The surface this nanobody covers is mostly one helix and the loop that follows it, with the target's N-terminus lying nearby. It offers hydrophobic side chains, exposed backbone and a few charges. The target is a GNAT-family acetyltransferase domain protein from Chitinophaga. Every structure and outcome here is a computational prediction, and none comes from an assay.

The target sequence is MKVLFETARLQVRTLAATDDAFILELLNTPSWLQYIGDRQIRTLADAQRYIMNNLLRLYAEQGYGAWVAVLKETGNAIGICGLFKRKYLDQPDIGFAFLPQAEGLGYGYEAATGTVEYSRQNFPFPACLPLHSQIITALYVC

The starting nanobody, numbered sequentially along its chain, is QVQLQESGGGLVQAGGSLRLSCAASGNTSALDYAGWYRQAPGKEREFVAAIFEDDITFYADSVKGRFTISRDNAKNTVYLQMNSLKPEDTAVYYCASIGYGYWGQGTQVTVSS

Structure prediction before any mutation:
Amino acid sequence: MKVLFETARLQVRTLAATDDAFILELLNTPSWLQYIGDRQIRTLADAQRYIMNNLLRLYAEQGYGAWVAVLKETGNAIGICGLFKRKYLDQPDIGFAFLPQAEGLGYGYEAATGTVEYSRQNFPFPACLPLHSQIITALYVC
Amino acid sequence: QVQLQESGGGLVQAGGSLRLSCAASGNTSALDYAGWYRQAPGKEREFVAAIFEDDITFYADSVKGRFTISRDNAKNTVYLQMNSLKPEDTAVYYCASIGYGYWGQGTQVTVSS
Repeated sequence: MKVLFETARLQVRTLAATDDAFILELLNTPSWLQYIGDRQIRTLADAQRYIMNNLLRLYAEQGYGAWVAVLKETGNAIGICGLFKRKYLDQPDIGFAFLPQAEGLGYGYEAATGTVEYSRQNFPFPACLPLHSQIITALYVC
Repeated sequence: QVQLQESGGGLVQAGGSLRLSCAASGNTSALDYAGWYRQAPGKEREFVAAIFEDDITFYADSVKGRFTISRDNAKNTVYLQMNSLKPEDTAVYYCASIGYGYWGQGTQVTVSS
């Protein structure tokens, strides 16, 4: 696990195989199922396989992807954020998804802002589309 | 901040072998997530291999079984052992620090028939 950056309240780190329980929970939230879709992840073994074959493999192939937002105060993973490639865009855009108990507290915007700043320093392309458009779009489609 | 230096490229006949090296300076954890990518003339850069924490590895289908990625933490260096080379493997090979966006300058690998 590698810390990429911090915000006022969040530590954003690389995803690890030990995030299986968190990924299982997140992918079965109402928001995920409604806006992103059902990935058929039902067990810890399913989540572990999804982490390896979809999240970590994509990260290895592209050099960017989904990162874990950890609440500093509790040490708990509360969401994901990162860069995502869409068919209709020439560049990746910012996306995030958070557990229901972490919604409405500004964590998504905080994570997205930090992701933009980190991406500008570490990648050769424009970090993303404007934040407020990408945050709404990412929440809707990611 | 972090600099990555590739070495070990060159001209080799089909069926031959090469070993690429990528040495990192600066941040000693820059290669905890490391990868090799390649770009042939007129093509997009493509993934070759990666090594993550706990030596978890990923390979592109086109190199699986022929290439091996490894790491020497004492030397802060990542290697790509390339065996059974084919003309299709001809490209500039880049080392990257995955997640930090650091890239080497690349090393040319040319495989003649």

At the outset, the binder's Phe47, Phe52, Ile56 and Phe58 cover the target helix from Met52 to Glu61. Binder Asp32 forms a salt bridge with target Lys2, and CDR3 reaches target Tyr59 and Tyr118. Each variant is compared with the parent sequence, meaning the best design so far. Mutations are always in the binder.

We begin in CDR2 with Phe52→Pro and Phe58→Tyr. Predicted affinity falls sharply. In the parent, these two rings cover target Met52, Leu56, Arg57, Tyr59 and Ala60, while the variant cannot be placed reliably. Proline removes a ring's broad surface and constrains the backbone, making it the likelier cause, though the mutations are not separated.

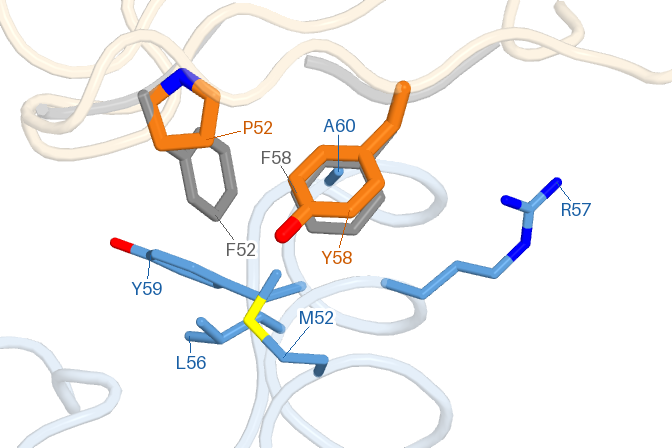
Phe52→Pro and Phe58→Tyr are laid onto the parent's pose near target Leu56 and Ala60, with old side chains gray, new ones orange and target residues blue. In every panel, a dashed line is a polar contact in that particular model; the text goes by what most predictions agree on, which may be fewer bonds.

In CDR3, Gly99→Met with Gly101→Ala is expected to enhance affinity greatly. Gly99 offered only backbone hydrogen bonds, to target Tyr59 and Tyr118. Methionine keeps the second and extends against target Leu4, Thr14, Tyr59 and Trp67, while Ala101 settles against target Phe123. Binder Ser29 loses its backbone bond to target Lys2. Filling hydrophobic space plausibly explains the gain, and this pair becomes the parent sequence.

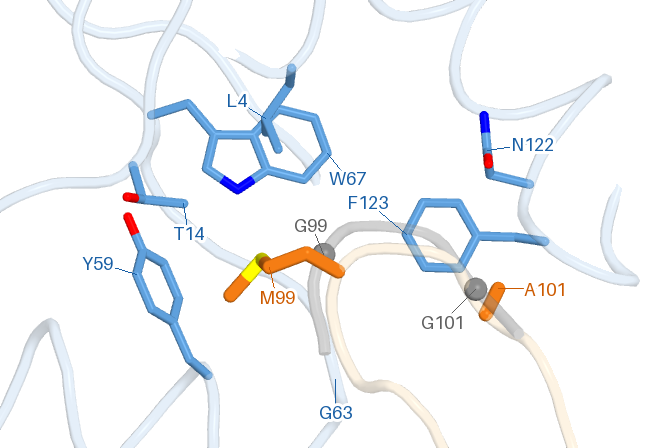
Gly99→Met and Gly101→Ala appear with target Leu4, Thr14, Tyr59, Trp67 and Phe123.

With Ile98→Gln and Ala101→Tyr, predicted affinity falls. Ile98 rested against target Gly63, whereas glutamine only grazes Lys2. Tyr101 contacts target Asn122 in place of Phe123. Binder Tyr100 gains a hydrogen bond to the backbone of target Ala60, but that apparently does not repay the lost nonpolar contacts. The parent stands.

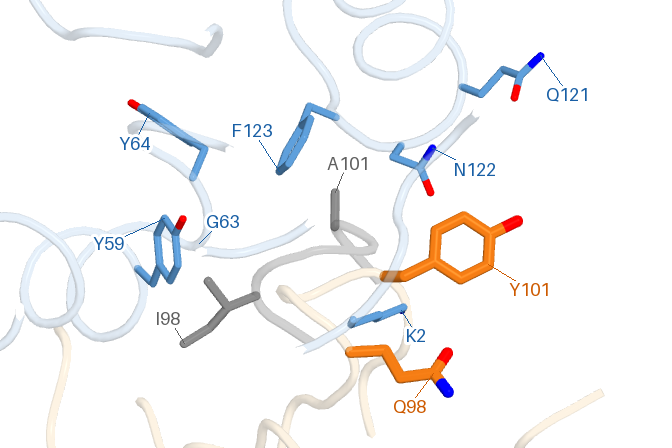
Ile98→Gln and Ala101→Tyr are shown near target Lys2, Gly63, Asn122 and Phe123.

Tyr33→Ser in CDR1, together with Tyr100→Asn, is expected to reduce affinity. Tyr33 both leaned on target Thr14 and hydrogen-bonded to it, and serine seems too short for either. Asn100 replaces ring contact with target Lys2 by a hydrogen bond. Binder Met99 picks up target Gly63 and Tyr64, but binder Phe52 loses target Leu56. Neither mutation is kept.

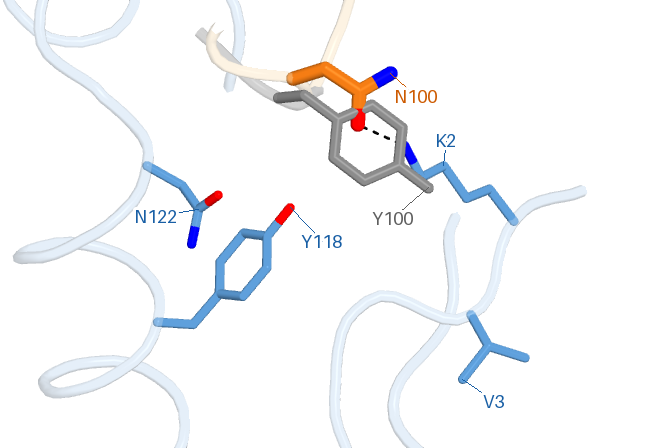
Tyr100→Asn is drawn with target Lys2, Val3, Tyr118 and Asn122.

Next come Phe52→Tyr and Ala101→Gly, and predicted affinity rises. The ring at 52 still covers target Leu56, Tyr59 and Ala60, and now hydrogen bonds form to the backbone of Leu56 and Ala60. Gly101 gives up target Phe123, while binder Asp32 adds contact with target Lys2. A hydroxyl that finds partners without costing packing is a reasonable explanation, although glycine may contribute. Both mutations enter the parent sequence.

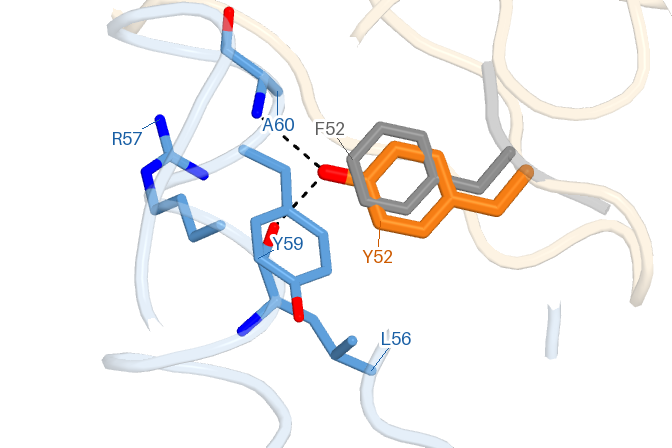
Phe52→Tyr sits beside target Leu56, Arg57, Tyr59 and Ala60.

Thr57→Lys with Met99→Val leaves predicted affinity essentially unchanged. Neither residue at binder position 57 makes lasting contact with the target. Valine keeps target Thr14, Tyr59 and the backbone bond to Tyr118, trading Trp67 for Leu4, and binder Glu53 gains a salt bridge to target Lys2. A smaller hydrophobic side chain therefore seems acceptable at 99, but the parent is retained.

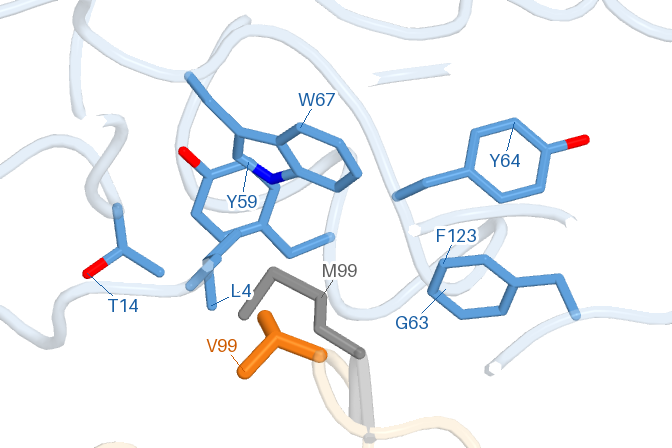
Met99→Val is shown among target Leu4, Thr14, Tyr59 and Trp67.

For Tyr100→Asn with Gly101→Arg, predicted affinity falls. Tyr100 lay against target Leu4, and asparagine merely brushes Lys2 and Asn122. Arginine reaches target Phe123 and binder Ile98 shifts from target Gly63 to Ala60, but binder Asp32 loses both its packing and its salt bridge with target Lys2. Those losses may outweigh the gains, and the variant is set aside.

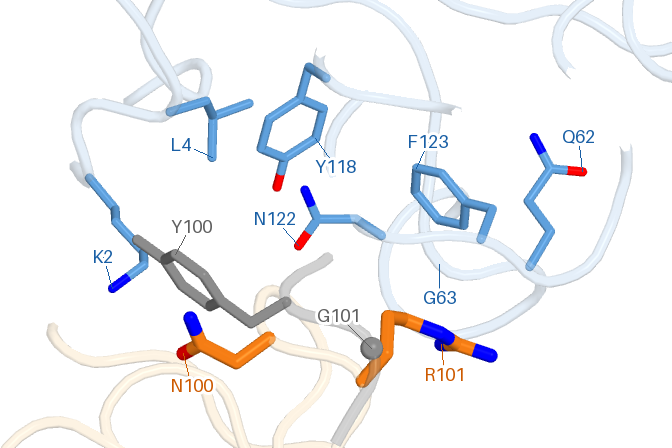
Tyr100→Asn and Gly101→Arg appear with target Lys2, Leu4, Asn122 and Phe123.

Ser29→Lys, Glu53→Gln and Tyr100→Gln together are expected to enhance affinity. Position 29 stays at the fringe of target Lys2, and Gln53 keeps glutamate's packing and backbone hydrogen bond with target Met1. Gln100 gives up target Leu4 for glancing contacts, and binder Asp32 loses some packing with target Lys2. The contacts do not explain the improvement. All three mutations join the parent sequence.

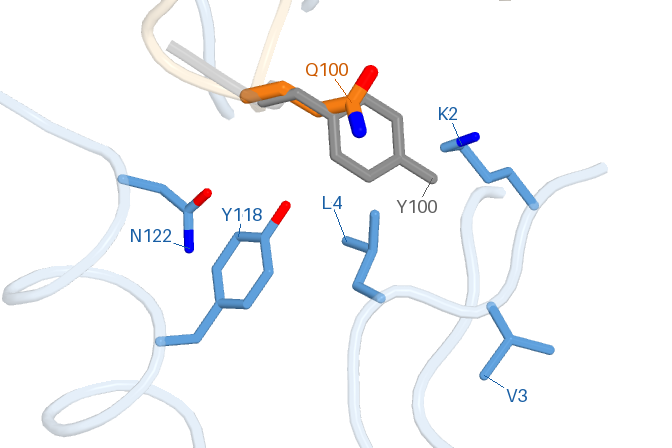
Tyr100→Gln is drawn near target Lys2, Leu4, Tyr118 and Asn122.

Three reversions, Tyr52→Phe, Gln53→Glu and Gln100→Tyr, are expected to reduce affinity greatly. Phe52 keeps its packing but cannot hydrogen-bond to the target helix. Glu53 holds target Met1 as before, Tyr100 lies against target Lys2, and binder Ile98 loses target Tyr59. The lost interactions may contribute, but all three residues served in earlier parents, so context probably matters. The parent stays.

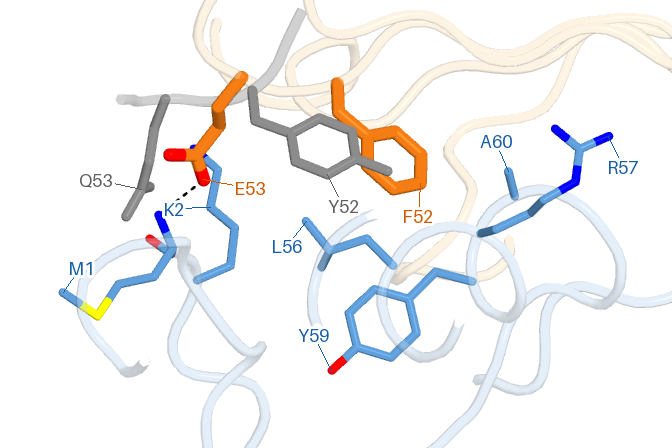
Tyr52→Phe and Gln53→Glu are shown with target Met1, Lys2, Leu56 and Ala60.

When Tyr52→Phe is paired with Gly101→Ser, predicted affinity holds about level. The hydrogen bonds from 52 vanish again, as does the salt bridge from binder Asp32. In exchange, Ser101 meets target Phe123, binder Lys29 bonds through its backbone to target Lys2, and binder Met99 adds target Leu4 and a backbone bond with Gly63. Losing the hydroxyl can apparently be offset, so it is unlikely to explain the previous drop alone. We keep the parent.

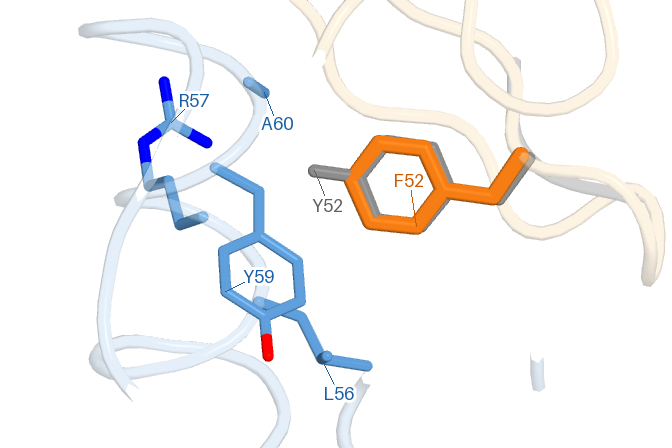
Tyr52→Phe lies alongside target Leu56, Arg57, Tyr59 and Ala60.

With Tyr33→Phe, Tyr52→Glu and Phe58→Gly, predicted affinity falls steeply. No dependable complex emerges, so we can only reason from the parent. Phe33 lacks the hydroxyl that bonded to target Thr14, glutamate puts a charge where a ring covered target Leu56 and Ala60, and glycine removes the side chain covering target Met52, Leu56 and Arg57. Stripping two rings from the helix is a likely cause, and the parent remains.

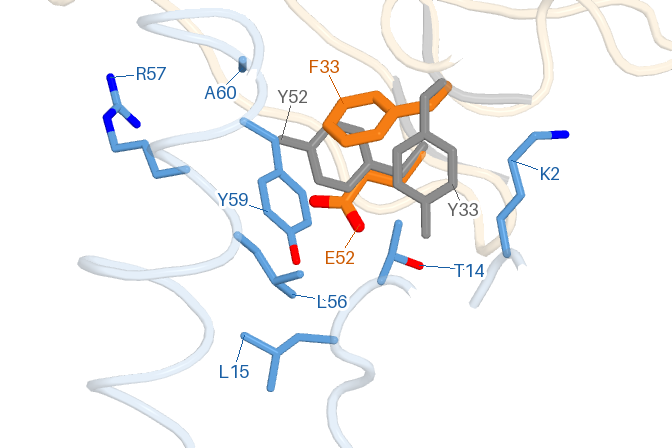
Tyr33→Phe and Tyr52→Glu are overlaid on the parent's pose near target Thr14, Leu56 and Ala60.

Ala50→Gln with Tyr59→Glu is expected to reduce affinity substantially. The variant's position on the target is uncertain. In the parent, binder Ala50 just reaches target Ala60, so glutamine may crowd the helix. Binder Tyr59 bonds to target Arg57 through its backbone, which glutamate could also do, so any harm there may be indirect. Both mutations are dropped.

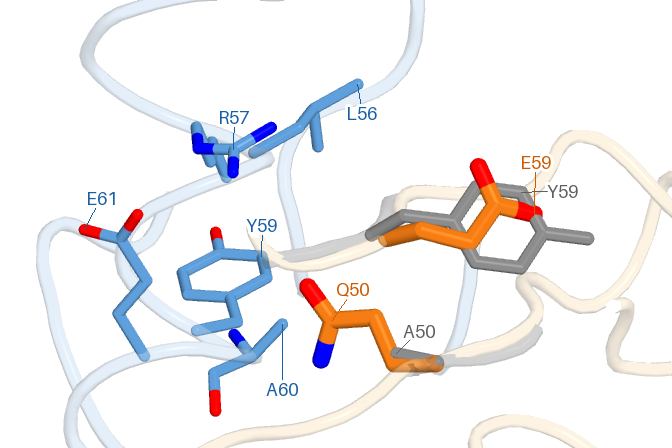
Ala50→Gln and Tyr59→Glu are superimposed on the parent's pose beside target Arg57, Ala60 and Glu61.

Tyr33→Glu, Tyr52→Gln and Gln100→Tyr bring a large fall in predicted affinity. Again the model finds no convincing arrangement. The parent's Tyr33 covered target Lys2 and Thr14, and its Tyr52 covered the helix, whereas Gln100 was peripheral. Glutamate and glutamine can hydrogen-bond, but probably cannot replace those flat surfaces. The parent is unchanged.

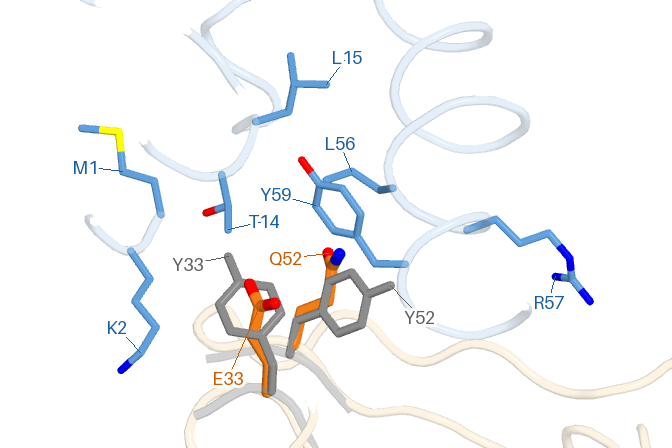
Tyr33→Glu and Tyr52→Gln are placed on the parent's pose with target Lys2, Thr14, Leu56 and Tyr59.

Predicted affinity falls a long way with Phe58→Val and Gln100→Arg. Valine touches target Arg57 and Ala60 but loses Met52 and Leu56, which the ring reached. Arg100 brings a positive charge close to target Lys2, where glutamine was neutral. Lost packing and repulsion could each contribute, and neither mutation is carried forward.

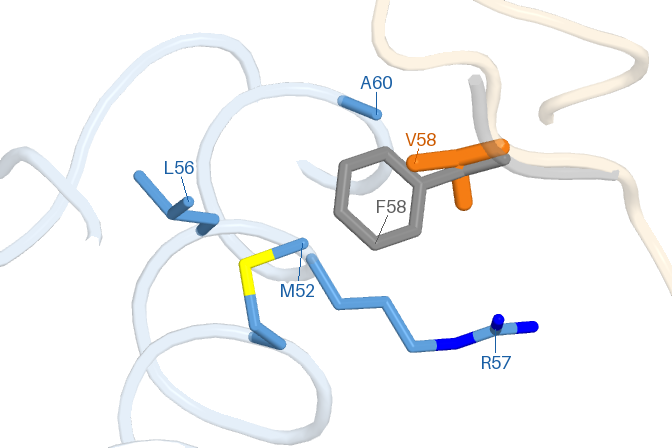
Phe58→Val is shown with target Met52, Leu56, Arg57 and Ala60.

Tyr52→Thr with Ile56→Gln is expected to reduce affinity markedly. No trustworthy binding geometry is found. Threonine is probably too small to cover the helix as Tyr52 did, and glutamine puts a polar group where binder Ile56 met target Met52. The parent is kept.

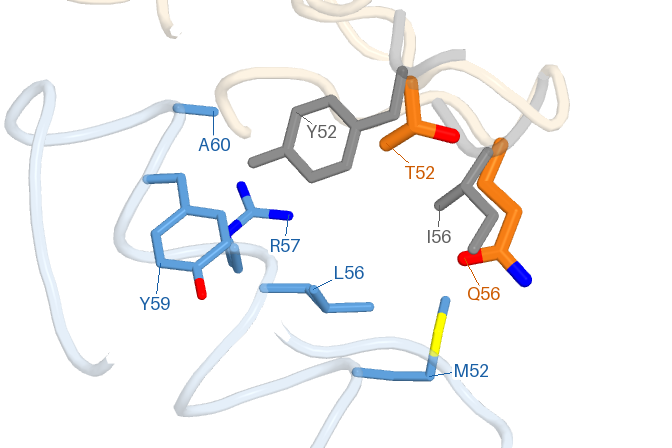
Tyr52→Thr and Ile56→Gln are laid onto the parent's pose near target Met52, Leu56 and Ala60.

The best design overall carries Ser29→Lys, Phe52→Tyr, Glu53→Gln, Gly99→Met and Tyr100→Gln, with position 101 back at glycine. Its predicted affinity is far above that of the start, and its interface is modelled with confidence.

Its sequence is QVQLQESGGGLVQAGGSLRLSCAASGNTKALDYAGWYRQAPGKEREFVAAIYQDDITFYADSVKGRFTISRDNAKNTVYLQMNSLKPEDTAVYYCASIMQGYWGQGTQVTVSS

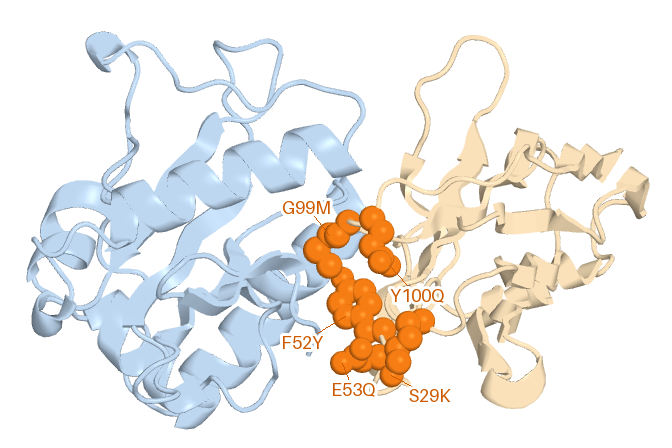
The whole final complex shows the target in pale blue and the binder in pale orange, with side chains that differ from the start as orange spheres.

So what does this target want? The predictions favor aromatic rings at binder positions 52 and 58 over the target helix, with tyrosine at 52 able to bond to its backbone, supported by binder Phe47 and Ile56. They favor a hydrophobic side chain at binder 99, methionine or valine, against target Thr14 and Tyr59, with isoleucine beside it at 98. Near the target's N-terminus, the favored design uses Tyr33 against Thr14, Asp32 to pair with Lys2, and neutral glutamines at 53 and 100.

The predictions argue against losing the rings at binder 33, 52 or 58, putting polar residues at 56 or 98, adding bulk at 50 or 101, and placing a positive charge at 100 beside target Lys2. Because every variant changes several residues, these preferences remain inferences from combinations.